Engineer: The target is an Activator of Hsp90 ATPase homologue 1/2-like C-terminal domain-containing protein from Flavobacteriales, and the binder is a nanobody.

Target: MKTRNLIQELYFNVDPYVFYTALLTKKEHELFTGSEANISDALNTEFSAYSNYIKGRNVLLDPGKLIVQEWRAVEEHWPDYHYSTVQFKLKKLDNGTHLTFIHKGIPELYFESISNGWNDYYWEPLKKYFNRLAAQ

Starting nanobody: QVQLQESGGGLVQAGGSLRLSCAASGSIVSSYRMGWYRQAPGKLRELVAAIFSSGSTVYADSVKGRFTISRDNAKNTVYLQMNSLKAEDTAVYYCNARLQLGFRAIDYWGQGTQVTVSS

The two are predicted to dock like this:
Amino acid sequence: MKTRNLIQELYFNVDPYVFYTALLTKKEHELFTGSEANISDALNTEFSAYSNYIKGRNVLLDPGKLIVQEWRAVEEHWPDYHYSTVQFKLKKLDNGTHLTFIHKGIPELYFESISNGWNDYYWEPLKKYFNRLAAQ
Amino acid sequence: QVQLQESGGGLVQAGGSLRLSCAASGSIVSSYRMGWYRQAPGKLRELVAAIFSSGSTVYADSVKGRFTISRDNAKNTVYLQMNSLKAEDTAVYYCNARLQLGFRAIDYWGQGTQVTVSS
């Protein structure tokens, strides 16, 4: 199966620990996505997001610095044996977070939809969520 | 062809309570994400509360501890119990049903019911 890799650089106007916690806290994840998630900050724990459309496992966690996950979408032509890998590398920059996001092993058939999906269903929702937190 | 009908809105004094109901056409309340949104004049529509098909719930910080979302699957109805109401809760309240299709979702909306909180 042919796969492709994605690398994105982003900035968020919150401390890296705030970003880290939003991704790995069930209720925060559900607030920014609007969809059910079963996720925690426990190592080697399976997770789901977007009402079981996304499934994975936390592989490596360094609070406020690094999240590494095995990751897949539930799609007809995504083989059951295949997990891609995502890395969220976080560094403090000014008063916010510089994210280096790396997604390796995306099945080529789904690359464009997954690539656009990170922006539409994670980065933009997270920015809106963090803006709401700041206004409190 | 999901149709949603809200009821229970009205005028209430600050500190009072109201219970909103949303009746759905069809047996969807147990399988769809059901939610309540609100929109005040000059503001964007915002999520107030949602109940997922699993029964898990989420609340906006502004209403946490005061509002409770619940459902009755047999009656295909979702409720919003609103206690300790404040003037800032004044808005049109909308029932929402969401069907998740991958990342995309199909949202169905009711026509809304007015809640007005007077001091």

What does the site look like?

Analyst: It spans helices, loops and a strand. Binder F52 and V58 in CDR2 cover target E30, L31, S35 and E36, while binder F103 in CDR3 sits among target aromatics including Y50, Y53 and Y121. Numbering is sequential along each chain, not an antibody scheme. Structures and binding changes alike come from a model's assessment of each interface, not from measurement.

Engineer: With the start as the reference, what do R33E in CDR1 and A105M in CDR3 do?

Analyst: Predicted binding is far stronger, and this mutant becomes the reference. Binder R33 hydrogen bonds to the backbone of target G34; E33 bonds to target S51 instead, despite the like charge of nearby E36. Where A105 has no steady contact, M105 lies against target Y50 and Y121, and its backbone bonds to Y121. Flexible, nonpolar methionine plausibly suits those rings, but neither edit is isolated. The pose also shifts, bringing binder L47 onto target L31 and binder D61 into a salt bridge with target K27.

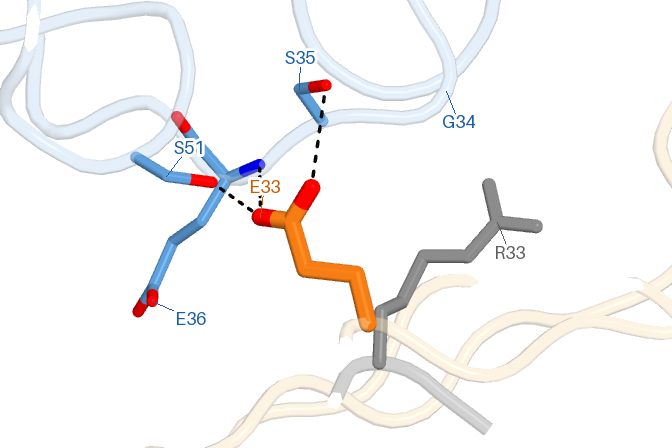
R33E beside target G34, S35, E36 and S51, with the old side chain gray, the new one orange and target residues blue. Here and below, any dashes link polar atoms that lie close in one sampled model; the discussion ignores those that don't recur across predictions.

Engineer: What about F52I and F103G?

Analyst: Computed binding goes down sharply, so the reference stays. Binder F52 covers target E30, S35 and E36, and F103 now rests on target Y53 and S113. The mutant has no reliable placement, perhaps because removing both rings costs too much packing surface.

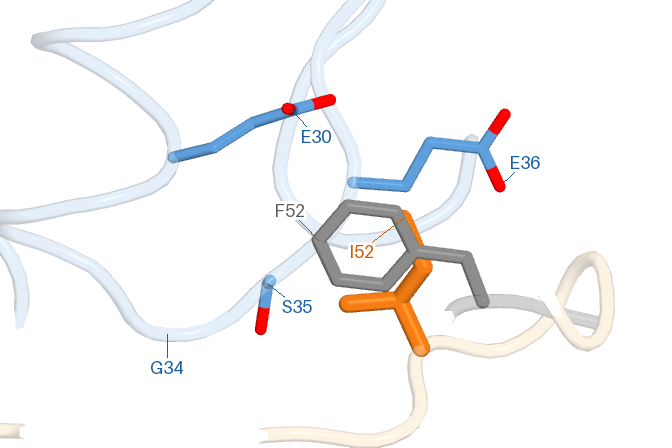
F52I with target E30, G34, S35 and E36.

Engineer: And V58Q with R98Q in CDR3?

Analyst: The mutant underperforms badly in silico and is dropped. Binder V58 sits against target E30 and L31, while R98 hydrogen bonds to target S35 and the backbone of T33 and G34. No trustworthy pose emerges. Glutamine may be too polar for the first spot or too short for the second.

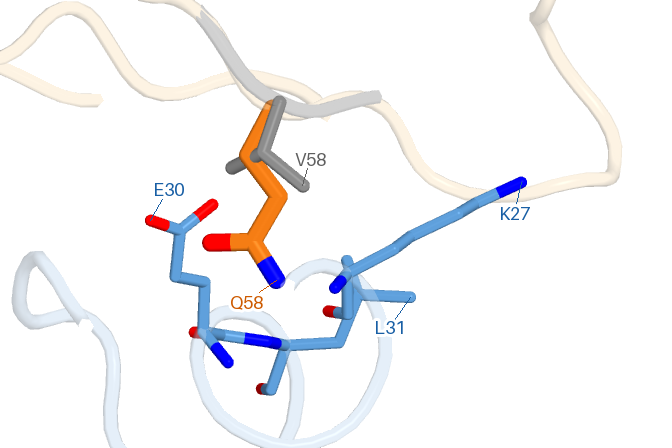
V58Q laid onto the reference pose, with target K27, E30 and L31.

Engineer: How do E33Q and F103E fare?

Analyst: Predicted binding is much weaker, and neither edit is kept. Neither new residue holds a steady contact, so the bond to target S51 and the packing against Y53 and S113 disappear. A carboxylate is probably a poor substitute for a nonpolar ring.

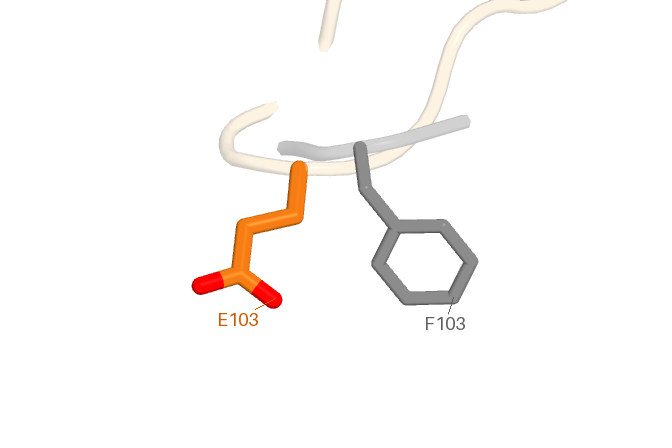
F103E, with the old binder laid onto the new pose and no target residue close enough to draw.

Engineer: What happens with S56T and V58I in CDR2?

Analyst: Computed binding falls far below the reference. Binder S56 only grazes target K26 and E36, whereas V58 packs against E30 and L31; neither replacement keeps a steady contact. Each adds just one carbon, so the fit may be tight, though the contacts don't show which edit matters.

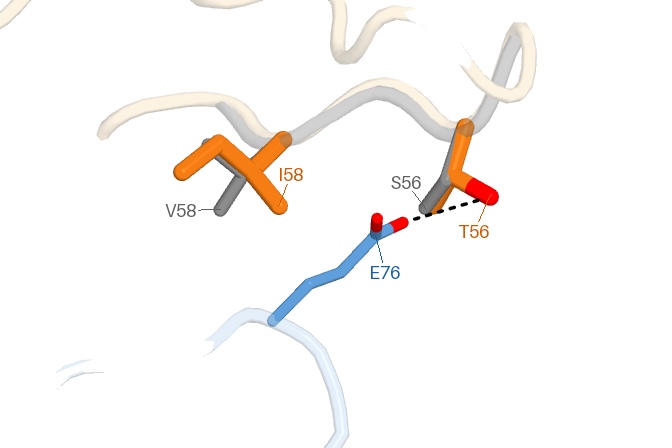
V58I and S56T with target E76, the old binder laid onto the new pose.

Engineer: And E33M with M105S?

Analyst: This mutant underperforms by a wide margin in silico and is set aside. Binder M33 finds no steady partner, and S105 merely brushes target Y50 and S51. The pose shifts, and although binder F103 gains packing, the salt bridge from binder D61 to target K27 breaks. Serine may be too small to span the target tyrosines as methionine does.

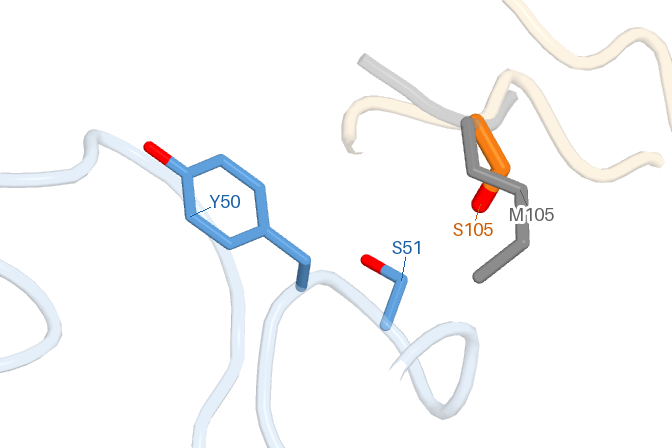
M105S with target Y50 and S51, the old binder laid onto the new pose.

Engineer: What do E33L and S56Y give?

Analyst: Far weaker predicted binding, leaving the reference unchanged. Leucine cannot reproduce E33's hydrogen bond to target S51, and tyrosine may crowd target K26 and E36. With no dependable pose, both explanations are inferences.

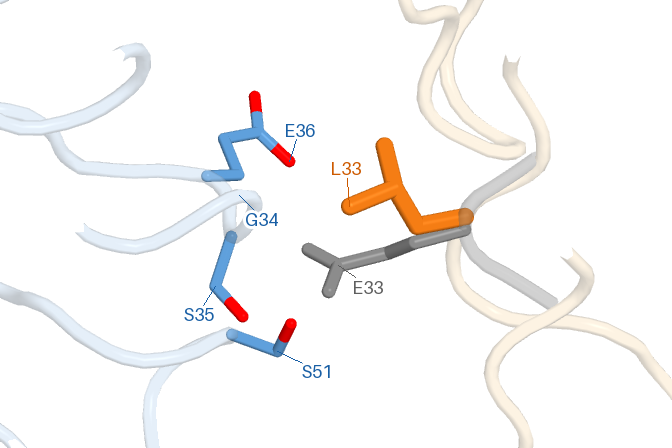
E33L laid onto the reference pose, with target G34, S35, E36 and S51.

Engineer: How about R98F and G102F, both in CDR3?

Analyst: Computed binding goes down steeply, and the pair is discarded. Phenylalanine lacks the donors that binder R98 offers target T33, G34 and S35. It also adds bulk where G102 lightly touches target Y53 and E75. Either could explain why the model cannot place this mutant with confidence.

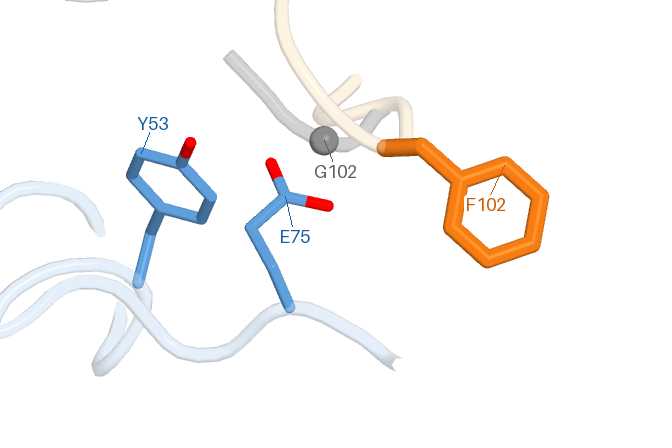
G102F with target Y53 and E75.

Engineer: And G102S with F103L?

Analyst: The mutant outperforms the reference in silico and replaces it. Binder S102 gains a hydrogen bond to target E75. L103 trades phenylalanine's packing against target Y53 for E75 and Y110, keeps S113, and bonds to E75 through its backbone. A small donor beside a nonpolar side chain seems to suit this patch, even though binder E33 loses its bond to target S51.

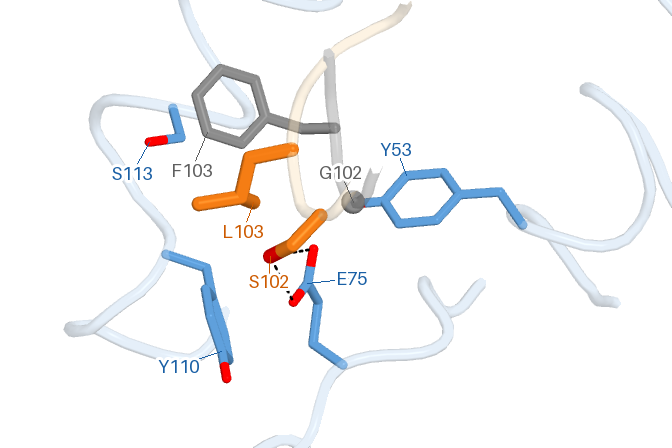
F103L and G102S with target Y53, E75, Y110 and S113.

Engineer: What comes of R98K and L101M in the same loop?

Analyst: Predicted binding is stronger, making this the reference. Binder K98 rests on target G34, giving up arginine's hydrogen bonds to T33 and S35. M101 just brushes target Y53, where L101 has no steady contact, and binder L103 gains a backbone bond to Y53. The loop may settle better, but the contacts don't clearly explain the gain.

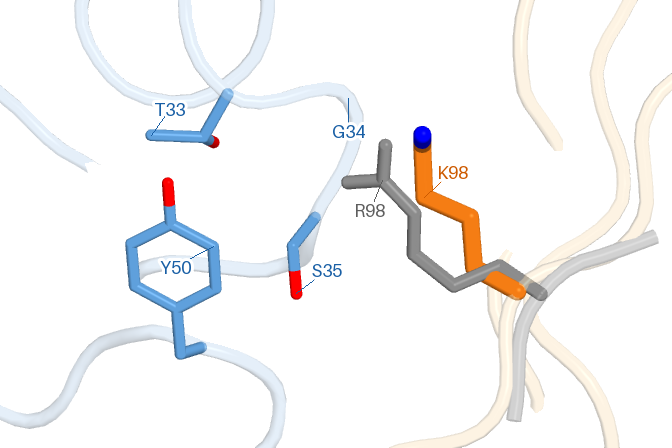
R98K with target T33, G34, S35 and Y50.

Engineer: What about E33R and L103P?

Analyst: Computed binding drops a long way, so the reference holds. Binder E33 now hydrogen bonds to target S35 and the backbone of E36, and L103's backbone bonds to target Y53 and E75. The mutant yields no credible pose. Proline removes a backbone donor and constrains the loop, which may be responsible, though the return of arginine could also matter.

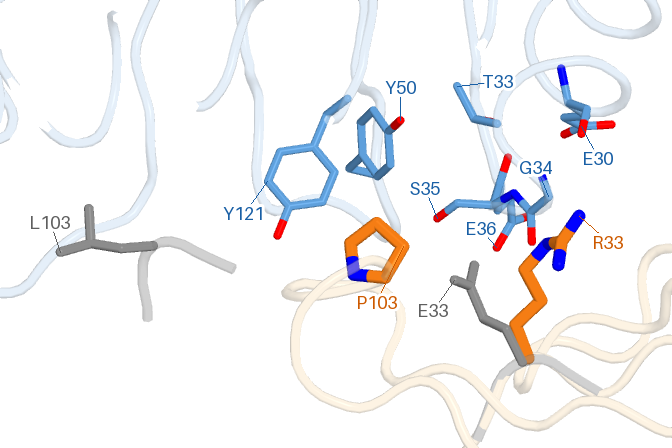
L103P and E33R laid onto the reference pose, with target E30, T33, G34, S35, E36, Y50 and Y121.

Engineer: How do F52K and S56E compare?

Analyst: They underperform heavily in silico and are not kept. Lysine might seem to suit target E30 and E36, but it removes the flat ring lying across them, while binder E56 would put negative charge near E36. The pose is too uncertain to confirm either explanation.

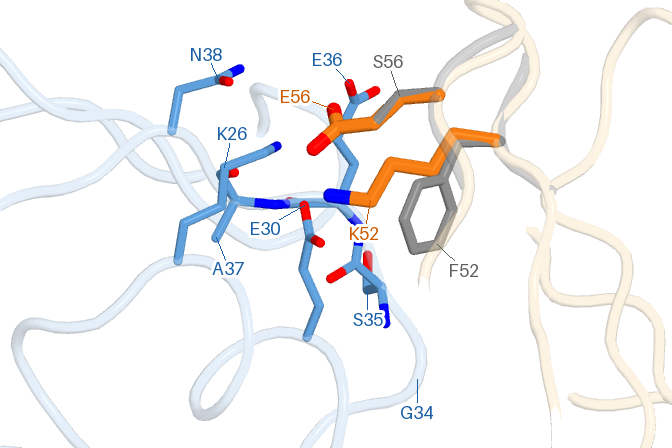
F52K and S56E laid onto the reference pose, with target residues including K26, E30, S35 and E36.

Engineer: And F52A with S102H?

Analyst: Predicted binding is far weaker than the reference's, with no convincing pose. Alanine removes most of the surface covering target E30, S35 and E36, and histidine may not reproduce serine's bond to target E75. Every mutant lacking F52 fares poorly, though each carries a second edit.

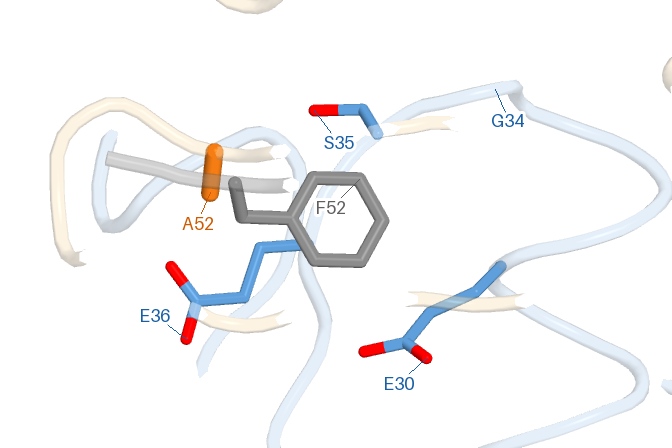
F52A with target E30, G34, S35 and E36.

Engineer: What do S54R and S56G in CDR2 do?

Analyst: Computed binding is about level, and the reference stays. Binder R54 replaces serine's hydrogen bond to target E36 with a salt bridge, while G56 gives up only glancing contact with K26 and E36. Position 54 appears to accept either kind of partner for that carboxylate.

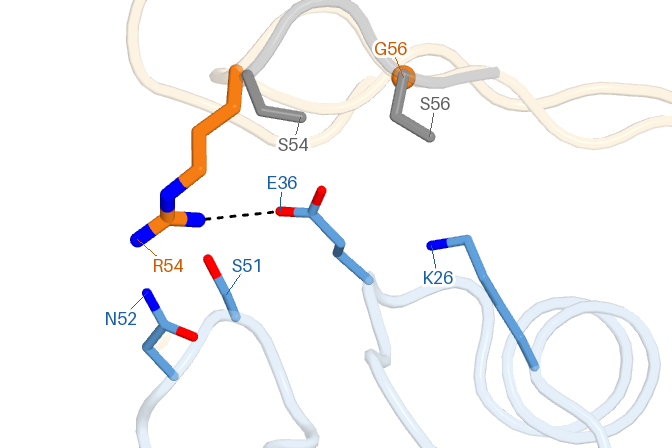
S54R and S56G with target K26, E36, S51 and N52.

Engineer: How about M105A and I106R in CDR3?

Analyst: The mutant greatly underperforms in silico and is rejected. Binder A105 keeps the backbone bond to target Y121 but loses the packing against Y50 and Y121. Neither residue at 106 makes steady contact. Binder L103 moves onto Y121, and both it and S102 lose their bonds to target E75. Methionine may therefore help position the loop, although an effect of R106 cannot be excluded.

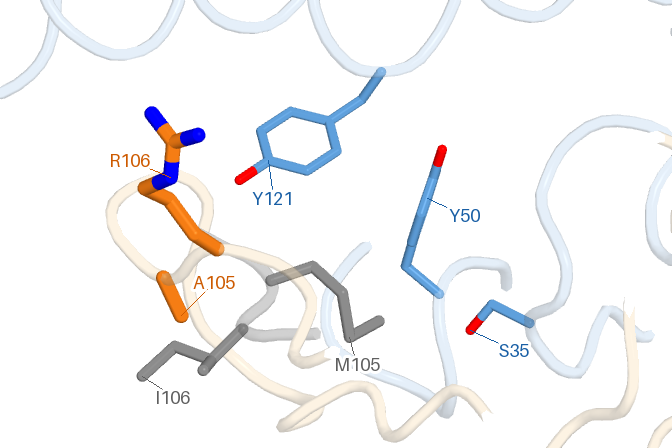
M105A and I106R with target S35, Y50 and Y121.

Engineer: Which design comes out best overall?

Analyst: The one carrying R33E, R98K, L101M, G102S, F103L and A105M. Its predicted binding is far stronger than the start's, and its interface is modelled with confidence.

Final nanobody: QVQLQESGGGLVQAGGSLRLSCAASGSIVSSYEMGWYRQAPGKLRELVAAIFSSGSTVYADSVKGRFTISRDNAKNTVYLQMNSLKAEDTAVYYCNAKLQMSLRMIDYWGQGTQVTVSS

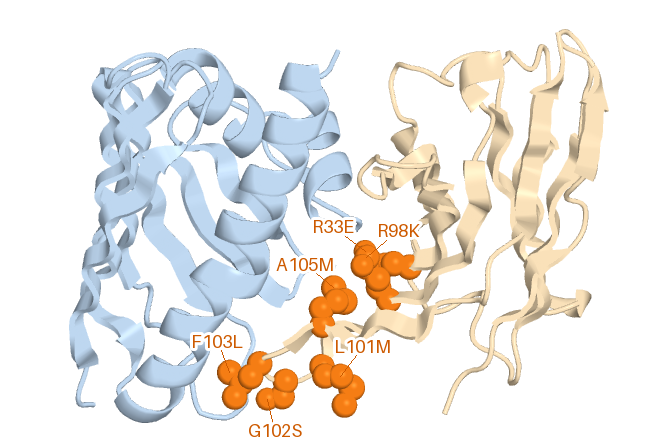
The final complex, with the target pale blue, the binder pale orange and side chains that differ from the start as orange spheres.

Engineer: So what does this target want from a binder?

Analyst: Since the edits come in pairs, individual preferences are inferred. In CDR3, the predictions favor methionine at 105 against target Y50 and Y121, a small donor at 102 for target E75, and leucine at 103 against target Y110 and S113, with its backbone free to bond. A long, positive side chain fits at 98.

Elsewhere they favor glutamate at 33 beside target S35, an aromatic ring at 52 over E30, S35 and E36, a donor at 54 for E36, and compact valine at 58 against L31. Binder framework residues L47 and D61 add packing and a salt bridge.

They disfavor losing the ring at 52, enlarging 56 or 58, shrinking 105, neutralizing 98, replacing E33, or putting glycine, glutamate or proline at 103.